User: What is the target, and where does this antibody Fv meet it?

Target sequence: FLGTLYSFKTNTRTVCLLELAKLLDLQVDLVETYPHKFSADLAAKFPLQKLPVFIGADGFELSEVIAIVKYFYEKGKHND

Starting Fv: VH: QVQLVQSGAEVKKPGASVKVSCKASGYTFTSYSIHWVRQAPGQGLEWMGRINPDSGGTKYAPRLQDRVTMTRDTSTSTVYMELSSLRSEDTAVYYCARSSHVKGHYWGQGTTVTVSS VL: DVVMTQSPLSLPVTLGQPASISCKSSQSLALIDGLSLLNWFQQRPGQSPRRLIYWASYRDSGVPDRFSGSGSGTDFTLKISRVEAEDVGVYYCMQTLQSPRTFGQGTRLEIK

Model: The target is the GST N-terminal domain of putative glutathione S-transferase C1183.02 from Schizosaccharomyces pombe. The site combines a helical surface, including C16, V65, V69, K70, Y73 and E74, with a terminal loop running from K77 to D80. The light chain lies against the helices, heavy-chain CDR-H3 meets Y73 and E74, and CDR-H1 and CDR-H2 hold the loop.

Numbering is sequential along each chain and follows no antibody scheme. All structures and outcomes here come from computer prediction, with no laboratory measurement behind them.

User: What happens with heavy-chain R50→S and H101→A together?

Model: The modelled interaction stays about the same, so the starting design remains the current lead. Heavy-chain R50, in CDR-H2, only grazes target D80, while H101, in CDR-H3, rests against target Y73. Both swaps shorten the side chain, but the mutant cannot be placed reliably on the target. Neither original side chain appears essential at this stage, though their separate effects are unknown.

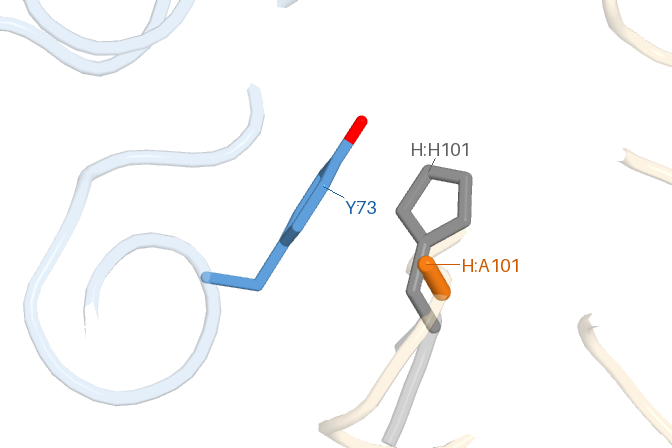
Heavy-chain H101→A beside target Y73, with the old side chain in gray, the new one in orange and the target in blue. In every panel, a dashed line is a polar contact in that particular model; the text follows the consensus of the predictions, so the two can differ.

User: And heavy-chain V102→F?

Model: There is no real change in the modelled interaction, and valine stays. This CDR-H3 residue sits against target Y73 and E74. Phenylalanine offers a larger, aromatic surface that could in principle meet the tyrosine ring, but no dependable arrangement emerges to show it doing so.

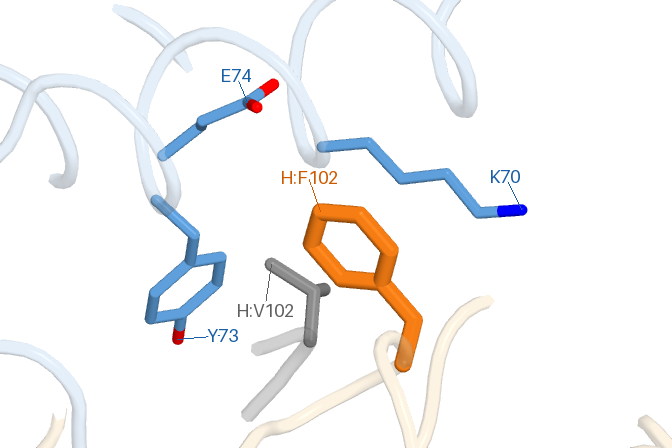
Heavy-chain V102→F with target K70, Y73 and E74.

User: What about heavy-chain H101→R?

Model: The modelled interaction holds about level, and the swap is not kept. The histidine ring that lies against target Y73 gives way to a long, positively charged side chain. Arginine's flat tip can also stack on aromatic rings, although its position here is too uncertain to claim that contact.

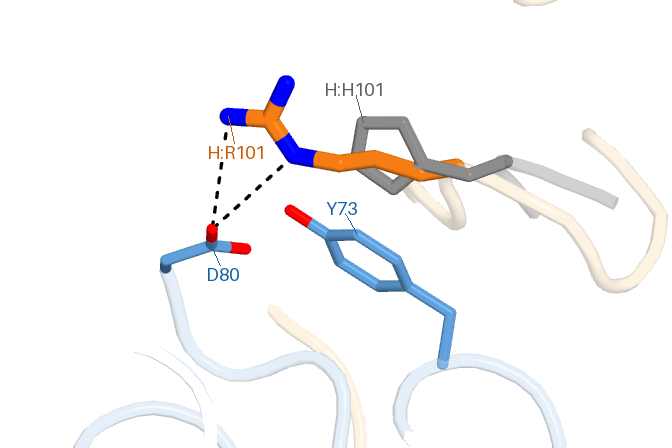
Heavy-chain H101→R with target Y73 and D80.

User: How does light-chain L35→Y fare?

Model: It makes the modelled interaction weaker, so leucine stays. In CDR-L1, that leucine makes a nonpolar contact with target V69. Tyrosine is longer, more rigid and tipped with a hydroxyl, and may fit this small hydrophobic patch less well. That is an inference, since the mutant has no trustworthy bound structure.

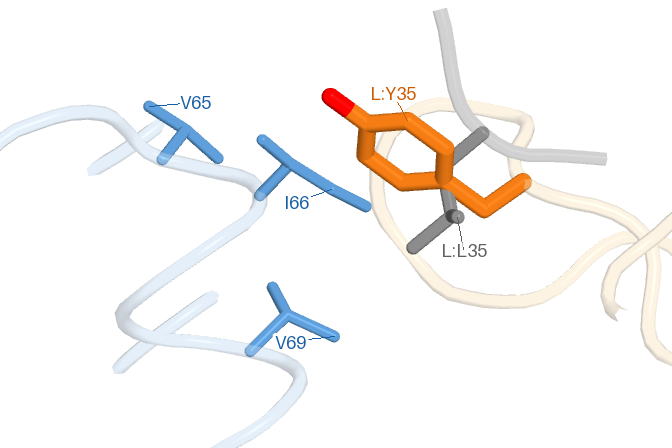
Light-chain L35→Y with target V65, I66 and V69.

User: Suppose heavy-chain D54→Y is paired with light-chain W55→M?

Model: The modelled interaction gets weaker, and both swaps are dropped. In the current lead, heavy-chain D54 in CDR-H2 forms a salt bridge with target K77, and light-chain W55 in CDR-L2 spreads across target V69, K70 and Y73. The mutant gives up both a negative charge and a broad ring, and its new contacts are unresolved. Either loss could be responsible.

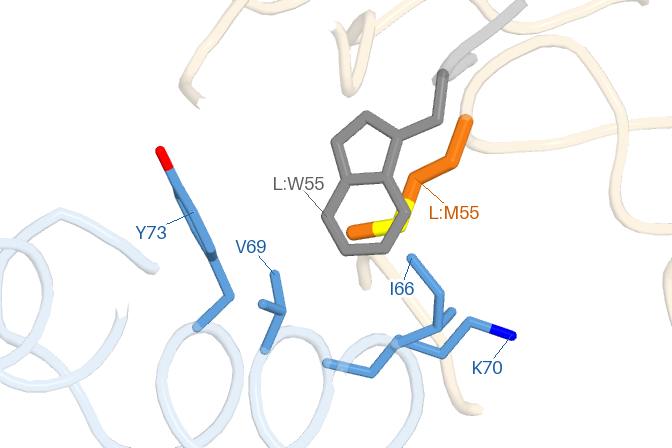
Light-chain W55→M with target I66, V69, K70 and Y73.

User: What does heavy-chain D54→N do alone?

Model: It leaves the modelled interaction much as it is, and the current lead stands. Asparagine has roughly the shape of aspartate but lacks the charge for a salt bridge to target K77. The mutant's placement is uncertain, yet the outcome suggests that this charge is dispensable. It does not settle whether a bulky tyrosine is tolerated there.

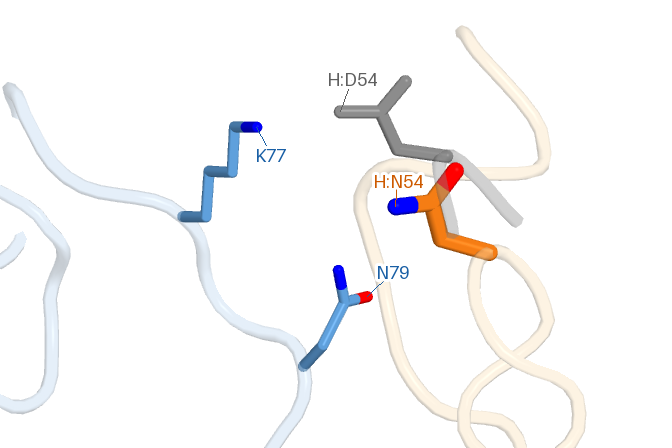
Heavy-chain D54→N with target K77 and N79.

User: How about heavy-chain H101→I?

Model: A weaker modelled interaction results, so histidine is retained. Isoleucine replaces the flat, polar ring next to target Y73 with a hydrophobic group that branches close to the backbone. With no reliable geometry to inspect, awkward shape is only a possible cause. Loss of the ring alone seems insufficient, given that arginine is tolerated, as is alanine in the double mutant.

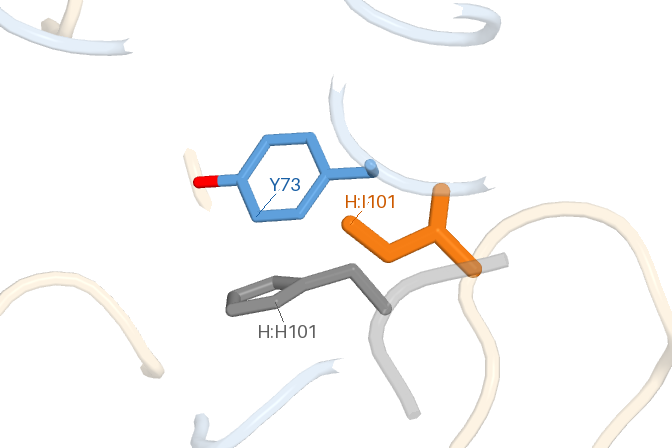
Heavy-chain H101→I with target Y73.

User: And heavy-chain H101→K?

Model: With lysine the modelled interaction is weaker, and the swap is discarded. The prediction does not establish what replaces histidine's contact with target Y73. Lysine and arginine are both positive but fare differently, so charge alone cannot account for this position's preferences.

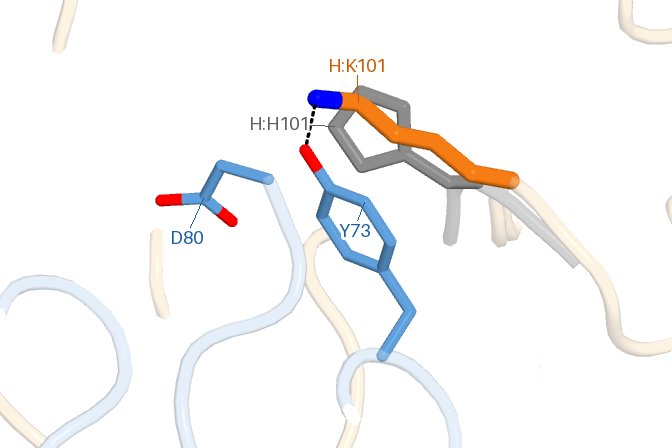
Heavy-chain H101→K with target Y73 and D80.

User: What comes of light-chain G34→Y?

Model: The modelled interaction weakens, so glycine stays. This CDR-L1 residue just brushes target I66, and where the tyrosine would settle is unclear. Glycine takes little room and allows backbone angles that other residues resist, so a large ring may crowd the interface or distort the loop.

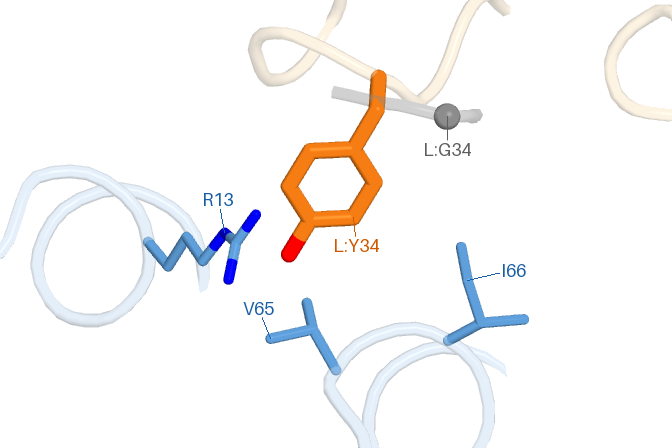
Light-chain G34→Y with target R13, V65 and I66.

User: What is the effect of heavy-chain H105→D?

Model: The modelled interaction is essentially unchanged, as is the current lead. Neither histidine nor aspartate at this CDR-H3 position makes a lasting contact with the target, so the added negative charge has no evident partner there.

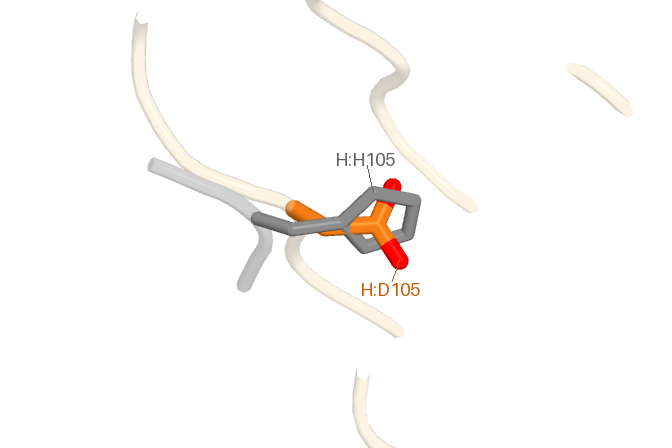
Heavy-chain H105→D, with no target residue near enough to draw.

User: What about light-chain A30→V?

Model: The modelled interaction gets stronger, and this mutant becomes the current lead. Neither alanine nor valine at this CDR-L1 position touches the target consistently. Elsewhere, however, light-chain I32 gains contact with target R13, and heavy-chain R50 gains a hydrogen bond to the backbone of target N79. The larger, branched valine may influence how its loop sits, which would make the benefit indirect.

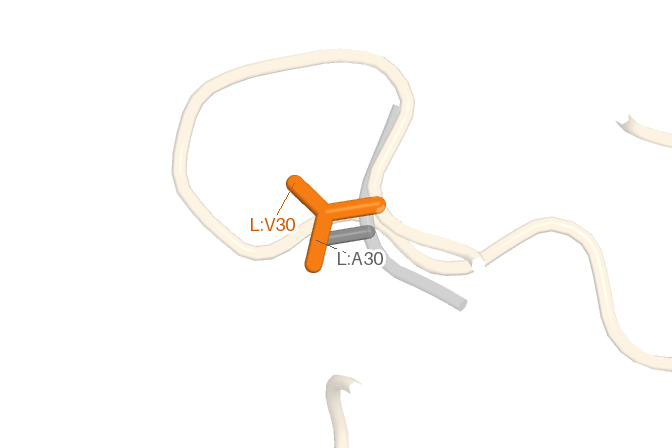
Light-chain A30→V, with no target residue close enough to show.

User: How do heavy-chain H105→S and light-chain Y58→N do together?

Model: They strengthen the modelled interaction, and both join light-chain V30 in the current lead. Heavy-chain position 105 has no steady target contact before or after. Light-chain Y58, in CDR-L2, skims target I66 and K70, whereas the smaller asparagine keeps no regular contact.

Elsewhere, heavy-chain Y32 gains a hydrogen bond to target K77 and light-chain D33 settles against target V65, while light-chain W55 loses contact with target V69. The smaller side chains may let the Fv reseat itself, but neither swap can be credited alone.

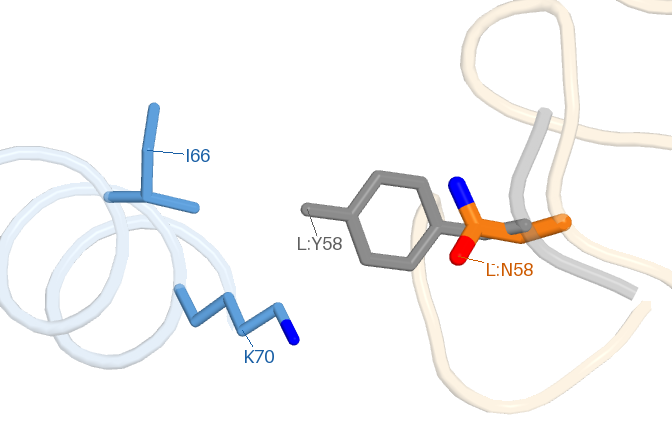
Light-chain Y58→N with target I66 and K70.

User: And heavy-chain N52→T?

Model: The modelled interaction becomes much weaker, so asparagine is kept. From CDR-H2, it lies against target H78 and hydrogen-bonds to target N79. Threonine is polar too, but it is shorter and branched, and its hydroxyl may not reach where the amide does. The mutant yields no dependable pose to confirm this.

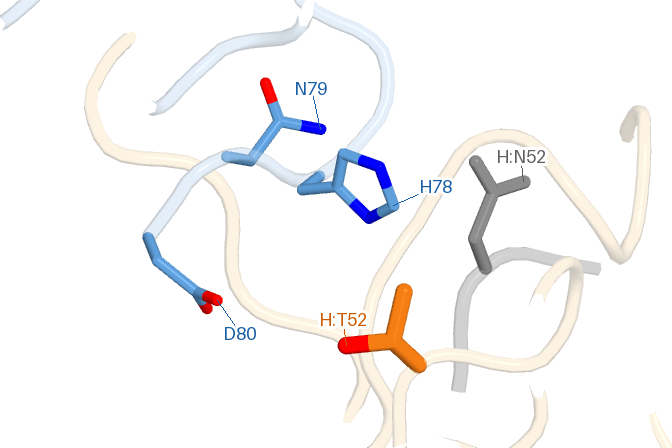
Heavy-chain N52→T with target H78, N79 and D80.

User: What happens with light-chain L31→I?

Model: This swap weakens the modelled interaction and is not carried forward. The CDR-L1 leucine nestles against target V69 and Y73, while isoleucine touches target L20 instead. The two are equal in size and similarly hydrophobic, so the position of the branch probably matters, steering the side chain away from the patch around Y73.

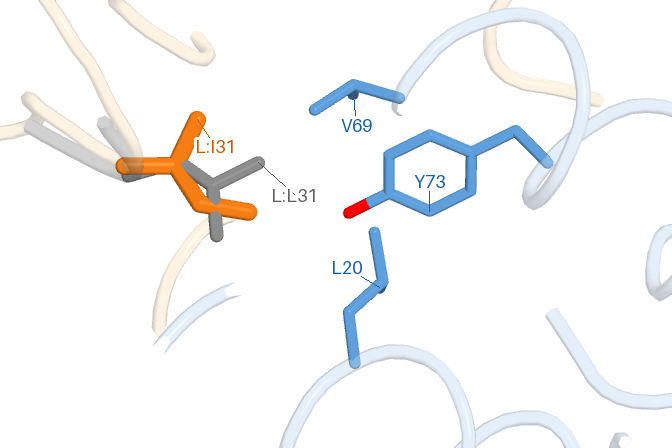
Light-chain L31→I with target L20, V69 and Y73.

User: How does heavy-chain S99→L turn out?

Model: The modelled interaction is stronger, making this mutant the current lead. Neither serine nor leucine at this CDR-H3 position has a persistent target contact. Its neighbor, heavy-chain S100, now hydrogen-bonds to the backbone of target K77 and lies against K77 and D80, although light-chain D33 loses some packing against target R13. Leucine may help shape CDR-H3 so that S100 faces the target loop.

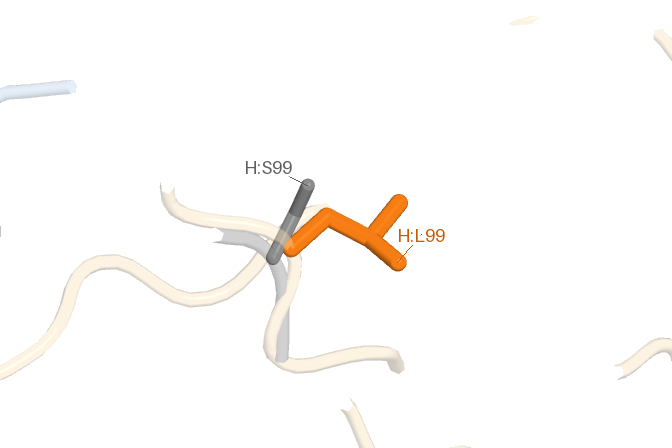
Heavy-chain S99→L, with no target residue within drawing range.

User: What about heavy-chain S33→T?

Model: A far weaker modelled interaction follows, and serine stays. In CDR-H1, serine makes a backbone-to-backbone hydrogen bond with target K77 and also bonds to the backbone of target D80. Threonine bonds to the backbone of target H78 instead.

Heavy-chain Y32 loses its packing against target K77, and heavy-chain H35 its bond to the D80 backbone. Heavy-chain R50 moves from target N79 to a salt bridge with D80, and light-chain W55 regains target V69, but these gains do not compensate. An extra methyl group seems enough to shift how the target loop is held.

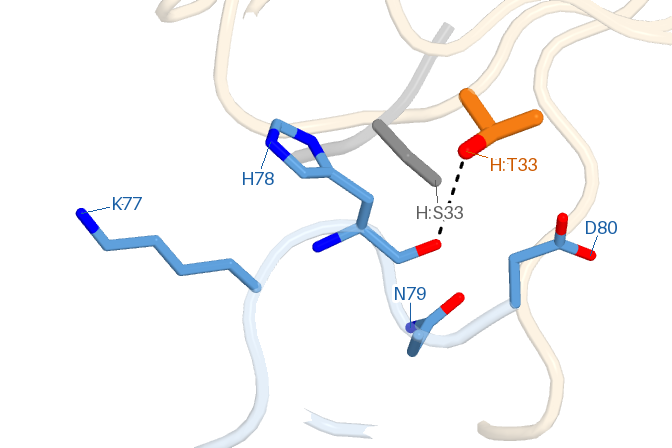
Heavy-chain S33→T with target K77, H78, N79 and D80.

User: And light-chain R101→H?

Model: The modelled interaction weakens sharply, so arginine is retained. It reaches from CDR-L3 to form a salt bridge with target D80, whereas histidine, shorter and mostly uncharged, finds no stable contact. Heavy-chain Y32 also shifts from target K77 to H78, and heavy-chain S33 trades its bonds with K77 and D80 for bonds with H78 and N79. The salt bridge plausibly keeps the whole loop aligned.

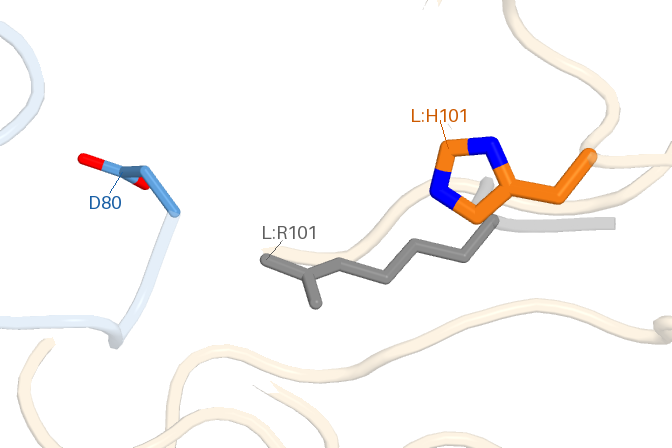
Light-chain R101→H with target D80.

User: Which design is best overall?

Model: It is the one carrying light-chain A30→V and Y58→N with heavy-chain S99→L and H105→S. Its modelled interaction is much stronger than that of the starting design, and its interface is predicted with moderate confidence.

Final Fv: VH: QVQLVQSGAEVKKPGASVKVSCKASGYTFTSYSIHWVRQAPGQGLEWMGRINPDSGGTKYAPRLQDRVTMTRDTSTSTVYMELSSLRSEDTAVYYCARLSHVKGSYWGQGTTVTVSS VL: DVVMTQSPLSLPVTLGQPASISCKSSQSLVLIDGLSLLNWFQQRPGQSPRRLIYWASNRDSGVPDRFSGSGSGTDFTLKISRVEAEDVGVYYCMQTLQSPRTFGQGTRLEIK

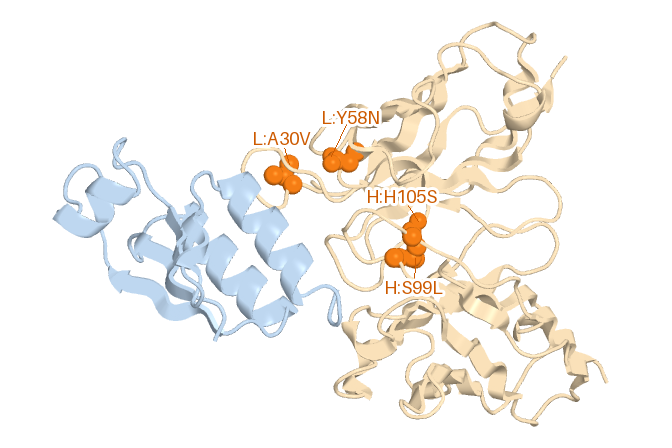
The whole final complex, with the target in pale blue, the binder in pale orange and side chains that differ from the start as orange spheres.

User: So what does this target want from a binder?

Model: The predictions favor a precise polar grip on the target loop from K77 to D80. That means a small serine at heavy-chain 33, an asparagine amide at heavy-chain 52, and a long, positive arginine at light-chain 101 for target D80. Heavy-chain S31, Y32, H35, S100 and H101 add further hydrogen bonds.

On the helices, they favor well-fitted hydrophobic side chains: light-chain L31 against target C16 and Y73, I32 against R13, C16 and V65, and L35 against I66 and V69. Light-chain W55 covers target K70 and Y73, and light-chain D33 pairs with target R13.

The predicted gains come from positions with little or no direct contact, so residues that support the binding loops deserve attention. The predictions disfavor tyrosine at light-chain 34 or 35, isoleucine or lysine at heavy-chain 101, and histidine at light-chain 101. Even mild-looking swaps that add a branch near the backbone are costly in the model at heavy-chain 33 and 52 and light-chain 31.